# A nanobody against a Flavobacteriaceae dehydratase

This site asks a binder to handle charged and oily groups side by side. Helices bearing glutamates and lysines lie near exposed leucines and an isoleucine at the chain's end, and covering the nonpolar surface risks leaving nearby charges without water or a partner.

The target is 4a-hydroxytetrahydrobiopterin dehydratase from a Flavobacteriaceae bacterium: MTLYTSNTYAIALEEAAEHWHWLNGALNAEFLFLDFKEAFAFMQQVANLAENHQHHPDWQNIYNKVQIRLHTHDQKAVTDLDIELAKSISALYEKLISAKI

The starting binder is a 122-residue nanobody: QVQLQESGGGLVQAGGSLRLSCAASGTDLSRNATGWYRQAPGKERELVAGITGSGRQVYADSVKGRFTISRDNAKNTVYLQMNSLKPEDTAVYYCAVLEIGTPGKGGEKRYWGQGTQVTVSS

Modelled complex:
């Protein structure tokens, strides 16, 4: 299991790095949608990803905004689990935006 | 105010190439999604190619391998390179940008250019 730092997380995220930033030992992202219904539908799909990864986010939703924080609690660190879930969430968001094009 | 200006259309023989440009002002194409659409007479407007703010590209099946979408962030311009053109590619081509609203304020907004005619003769 790899532990990541503020200097190493972005390379591991590859293209997903544009969505995630390091804050207080965690990966943080903010995703915007047309309205509450689309934000909630995104959250339902993220919930499926989290179950598939067996790794779950700290998150909140405010109207059209979904804020997601990822860290591995029992390691008190950002790990491969966080990186892989973050990449999956970013890919989902990009797919949804691409479909709206 | 968001403005999109298409250019590069015209008349070309089958098998030829054209490059369309969409220059934007009032919006940052590197932070928003942009698409090229086309509409032939009597048909619905259809997506041809799109590029997201992150650079992910999508293509209609009918143009895969022949058309390439790209973005020049310094010029705030999106291009459509159209190769191996066919008469069925004849249409008005439109650029559109999908802007995502700011946090806590609702809405996505789609802005369209005026279109540029592409005519492919046999």
């Amino acid at each position: 299991m790899t532990l990541y730092t503020s200097n190493t997380y972005a390379i591991a995220l590859e293209e997903a790095a544009e969505h995630w930033h390091w804050l207080n030992g965690a990966l943080n992202a903010e995703f915007l949608f047309l309205d509450f219904k689309e934000a909630f539908a995104f959250m339902q799909q993220v919930a499926n990803l989290a179950e598939n990864h067996q790794h779950h986010p700290d998150w909140q939703n405010i109207y059209n905004k979904v804020q997601i924080r990822l860290h591995t609690h029992d390691q008190k660190a950002v790990t491969d689990l966080d990186i892989e879930l973050a990449k999956s969430i970013s890919a989902l968001y990009e797919k949804l935006i691409s479909a709206k094009i | 105010q968001v403005q999109l200006q298409e250019s590069g259309g015209g008349l070309v023989q089958a098998g030829g190439s054209l490059r369309l440009s969409c220059a934007a002002s009032g919006t940052d194409l590197s932070r928003n999604a942009t698409g090229w659409y086309r509409q032939a007479p009597g048909k619905e407007r259809e997506l041809v190619a799109g590029i997201t703010g992150s650079g992910r590209q999508v293509y209609a099946d009918s143009v895969k391998g022949r058309f390439t979408i790209s973005r020049d962030n310094a010029k705030n311009t999106v291009y459509l390179q159209m190769n191996s053109l066919k008469p069925e590619d004849t249409a008005v081509y439109y650029c559109a940008v999908l802007e995502i609203g700011t946090p806590g304020k609702g809405g996505e907004k789609r802005y369209w250019g005026q279109g540029t005619q592409v005519t492919v003769s046999s």

Numbering is sequential along each chain. All structures and effects on binding here are computer predictions, not measurements.

Initially, the binder's CDR2 meets target E94 and S98, while CDR3 lies against target L32, L34 and K100. Binder A33, Y37 and L47 surround the target's terminal I101. Mutations always refer to the binder.

## CDR2 and CDR3 across the site

In V58A+P103F, the CDR2 valine only grazes target S98, while the CDR3 proline rests on target L32 and K65. Binding-wise, the variant is predicted to be impaired, and no reliable complex emerges. Losing proline's rigidity may loosen the loop, though either mutation could be responsible.

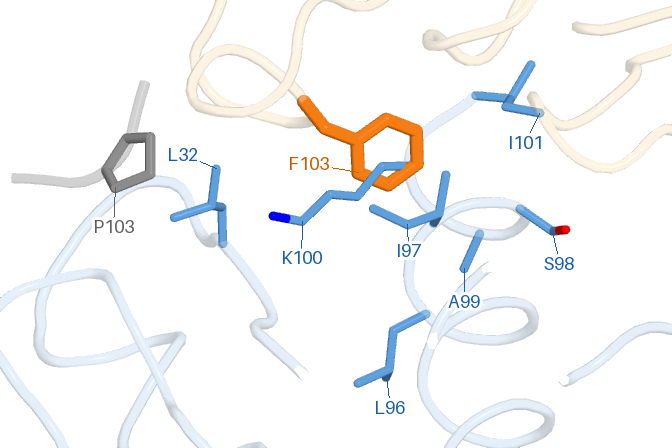
P103F overlaid on the earlier pose near target L32 and I97 to I101, with the old side chain gray, the new one orange and target residues blue. Here and below, any dashes link polar atoms that lie close in one sampled model; the text follows the consensus of the predictions, so the two can differ.

I51F+G53K changes CDR2 residues that lightly touch target I101 and E18, respectively. The model suggests that affinity stays about where it was, so the pair is not kept. The binder shifts: K53 lies against target I97 and S98 and makes a backbone hydrogen bond with K100, while binder T52 and S54 lose their bonds to target E94. The gains and losses seem to cancel.

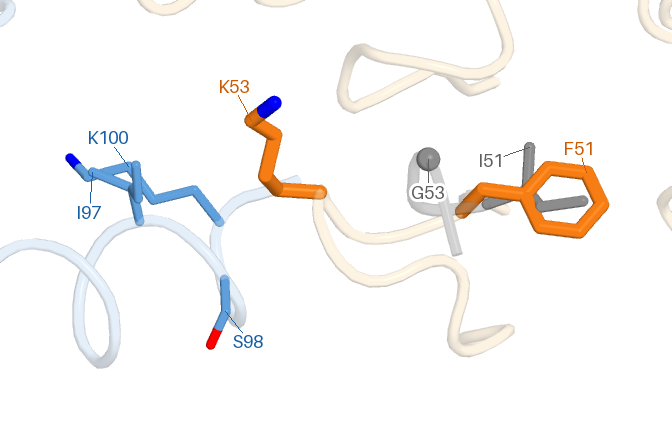
I51F+G53K near target I97, S98 and K100, with the old binder overlaid on the new pose.

## CDR3 beside the target's L34 and K100

R56A+E108D shortens a CDR2 arginine that contacts target E94 and hydrogen-bonds to S98, and a CDR3 glutamate that contacts target L34 and forms a salt bridge with K100. Predicted affinity declines, and the binder's placement becomes uncertain. Aspartate keeps the charge with less reach, but its effect cannot be separated from the arginine's loss.

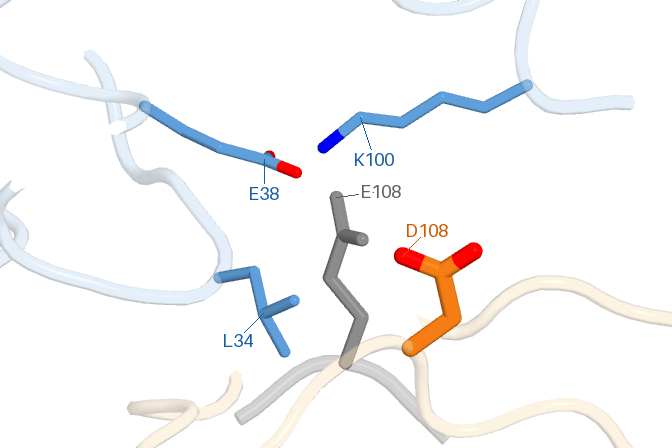
E108D overlaid on the earlier pose beside target L34, E38 and K100.

P103M+E108W replaces both the proline on target L32 and the glutamate paired with target K100. The computed result is weaker binding, without a dependable pose. A more flexible loop or the bulky indole could be the cause.

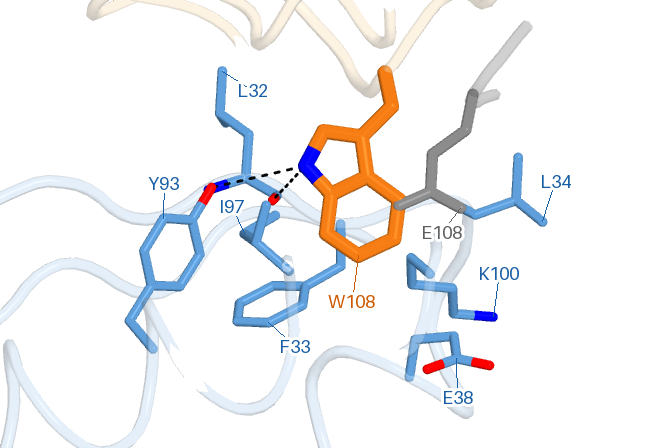
E108W among target L32, F33, L34, E38 and K100.

I51L+E108Q combines an isomer swap at the edge of target I101 with neutralizing that same glutamate. The expected outcome for target engagement is a loss, and the model cannot settle on a complex. Glutamine cannot form the salt bridge, but I51L may matter too.

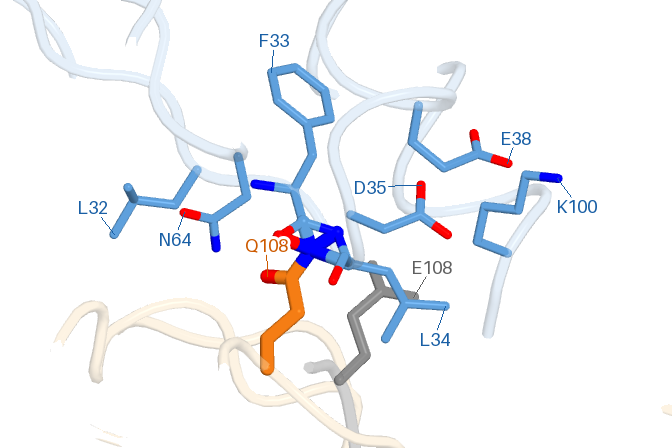
E108Q near target L34, D35, E38 and K100.

## The CDR2 turn and the glycines of the loops

G53K on its own puts a lysine where glycine skims target E18. Scored against the target, this variant shows a predicted loss in affinity and no trustworthy pose. A nearby acid is evidently not enough to favor lysine in this sequence context.

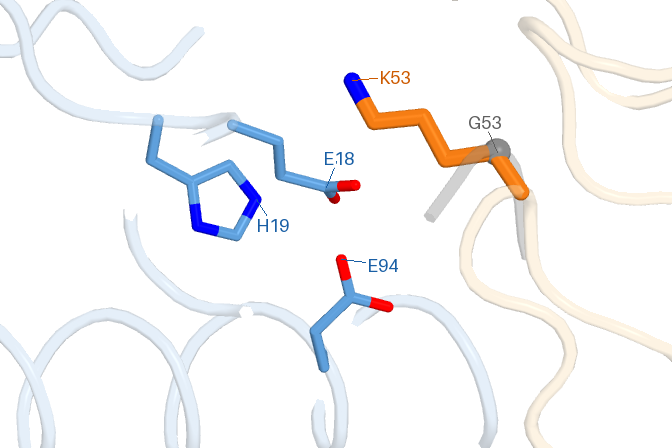
G53K beside target E18, H19 and E94.

T34Y+G106F adds aromatic rings at a CDR1 threonine that grazes target I101 and a CDR3 glycine close to target L34, Y63 and N64. Modelled binding is impaired, with no clear placement. Either ring may be too large for its position.

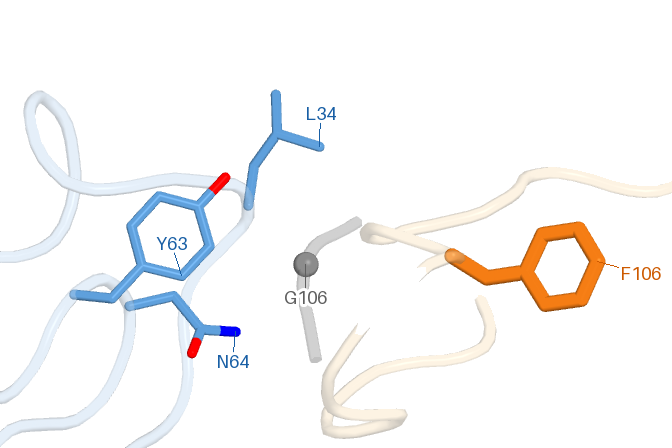
G106F overlaid on the earlier pose near target L34, Y63 and N64.

S54Q lengthens a CDR2 serine that hydrogen-bonds to target E94. The model suggests higher affinity than before, and this becomes the best design so far. Q54 bonds to the backbone of target E15 and packs against E15, H19 and E94, so its extra reach probably lets it bridge the helices. Binder G104 also gains a backbone hydrogen bond to target N64.

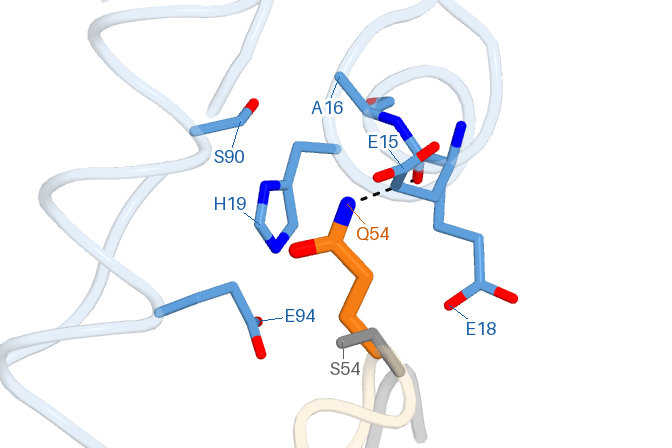
S54Q among target E15, E18, H19 and E94.

G35P+G101S replaces a CDR1 glycine that just reaches target I101 and a CDR3 glycine that brushes target L32 and N64. Predicted affinity declines sharply, leaving no credible complex. Glycine allows backbone angles that other residues disfavor, so either change might distort the binder.

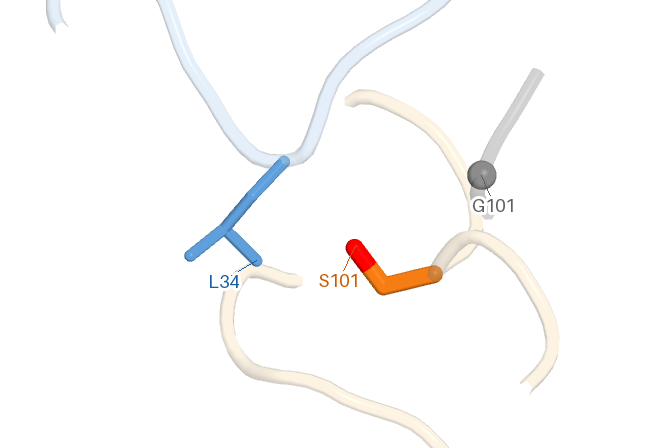
G101S overlaid on the earlier pose beside target L34.

## The CDR3 base and the helix-facing side of CDR2

I100F enlarges a CDR3 isoleucine seated on target L32 and F33. The computed result is much weaker binding, and the pose is no longer reliable. Both side chains are hydrophobic, so the ring's size or flat shape is the likely problem.

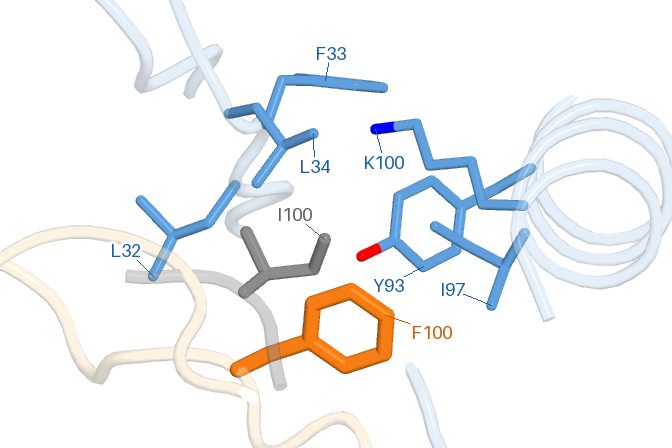
I100F among target L32, F33, Y93, I97 and K100.

T34V+Q54L removes polar groups from the threonine near target I101 and the glutamine bonded to the target's E15 backbone. The expected outcome is a large improvement, and both mutations are carried forward. V34 still only grazes I101. L54 nestles against target E15, E18, H19 and E94, with its backbone bonded to E94, while binder I100 trades target L32 for I97 and K100. Leucine plausibly covers the carbon stems of the glutamates, although valine may contribute by stabilizing the nanobody.

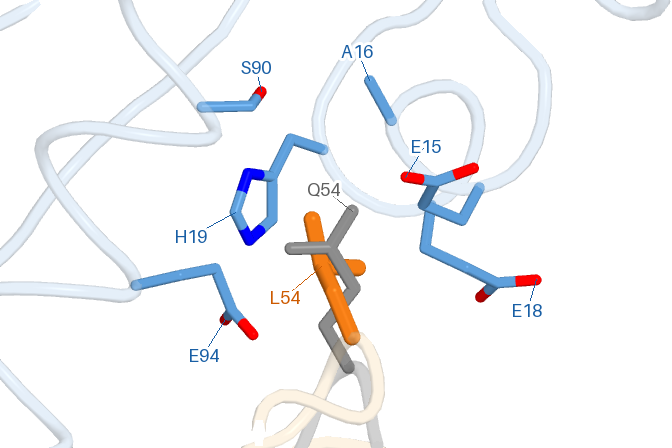
Q54L among target E15, E18, H19 and E94.

E108Y alone replaces the glutamate that touches target L34 and pairs with K100. Scored against the target, it gives essentially no change in predicted affinity and is not kept. Y108 lies against both residues, suggesting that packing can compensate for the salt bridge. Lost charge alone is therefore a doubtful explanation for the earlier results at this position.

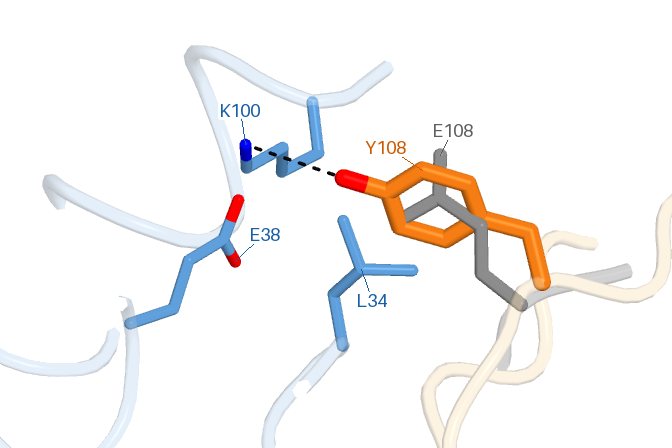
E108Y beside target L34, E38 and K100.

T52H+E108L changes that glutamate along with a CDR2 threonine that hydrogen-bonds to target E94 and contacts I97 and S98. Binding is predicted to be severely impaired, with no dependable pose. Histidine may crowd the helix, but leucine's share of the loss is unknown.

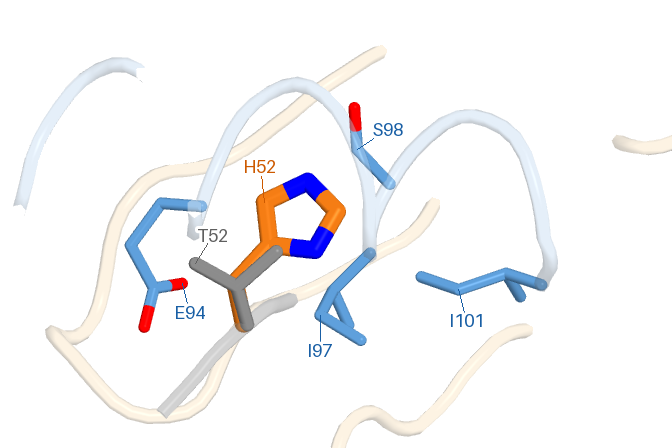
T52H near target E94, I97, S98 and I101.

## CDR2 around the target's H19 and E94

L54M+P103Q alters the leucine lying between target E15, E18, H19 and E94, and the proline on target L32. The model suggests lower affinity than before. M54 reaches target A16 and S90 but leaves E18, Q103 finds no stable partner, and binder T52 and I100 both lose target I97. Packing seems to loosen, through either mutation or both.

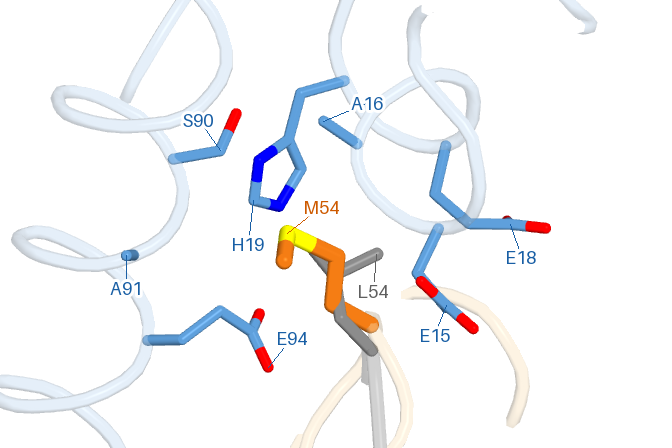
L54M among target E15, A16, H19, S90 and E94.

R56A alone truncates the arginine that runs along target E94, K95 and S98 and hydrogen-bonds to S98. Predicted affinity declines. Alanine scarcely reaches E94 and S98, probably leaving this stretch of helix uncovered.

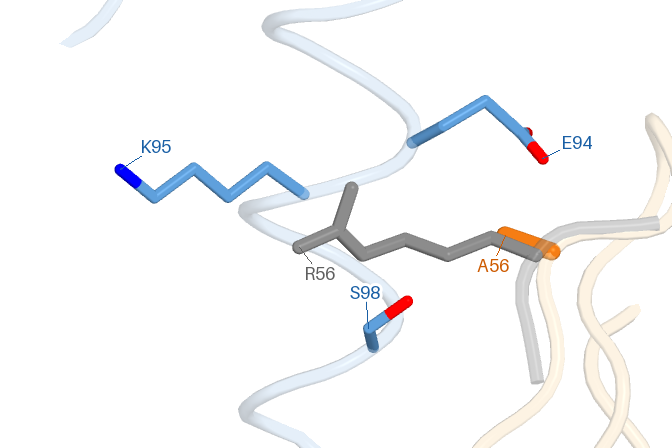
R56A beside target E94, K95 and S98.

G53K+R56L replaces that arginine and the glycine now skimming target E94. The computed result is tighter binding, making this the best design so far. K53 packs against target E18 and H19, and L56 retains packing on E94 and S98 without the hydrogen bond. Binder E108 also ends up near the like-charged target E38. Lysine alone fared worse on the starting design, so its fit may depend on the leucines now nearby; neither mutation can take sole credit.

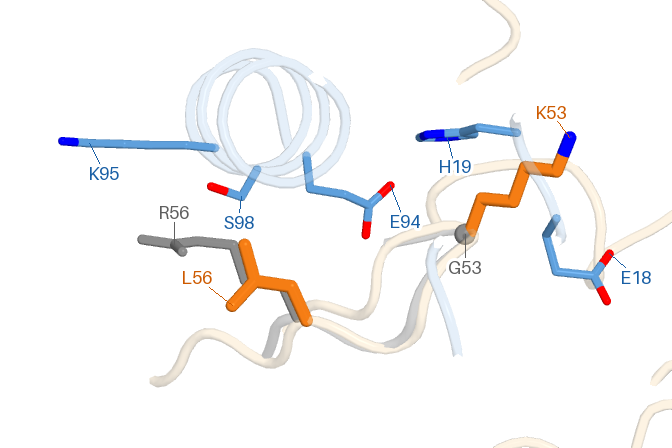
G53K+R56L near target E18, H19, E94, K95 and S98.

L54I moves the branch point of the leucine packed on target E15, E18, H19 and E94. The expected outcome is a large loss. Isoleucine keeps the same partners and the backbone bond to E94, so the contacts do not explain it. Branching next to the backbone may strain the turn.

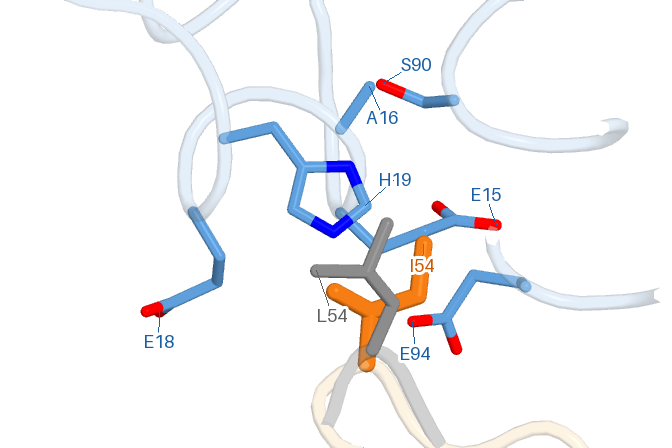
L54I among target E15, E18, H19 and E94.

## What this target wants from a binder

The best design overall carries T34V+G53K+S54L+R56L, with a confidently modelled interface and far better predicted binding than the start: QVQLQESGGGLVQAGGSLRLSCAASGTDLSRNAVGWYRQAPGKERELVAGITKLGLQVYADSVKGRFTISRDNAKNTVYLQMNSLKPEDTAVYYCAVLEIGTPGKGGEKRYWGQGTQVTVSS

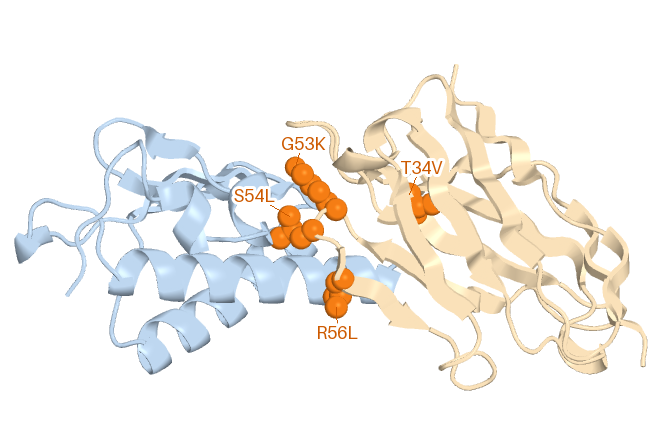
The whole final complex, with the target pale blue, the binder pale orange and side chains that differ from the start as orange spheres.

The predictions favor nonpolar packing from CDR2 across the target's charged helices. Binder position 54 does best as leucine, gained together with V34, against target E15, E18, H19 and E94. Position 56 appears to need enough length to cover target E94 and S98, and leucine serves when paired with K53. The small, polar T52 maintains a hydrogen bond to target E94.

In CDR3, the predictions favor keeping I100 against target F33, I97 and K100, P103 on target L32, and the backbone bonds to target L34 and N64. Position 108 accepts glutamate or tyrosine beside target L34 and K100. Binder L98 and R110 also hold K100, while A33 and L47 cover the target's terminal I101.

Avoid isoleucine at binder position 54, alanine at 56 and phenylalanine at 100, each predicted to weaken binding on its own, and treat K53 as dependent on its neighbors. Replacing binder T52, P103 or the glycines at 35, 101 and 106 also looks risky, though that evidence comes only from paired mutations.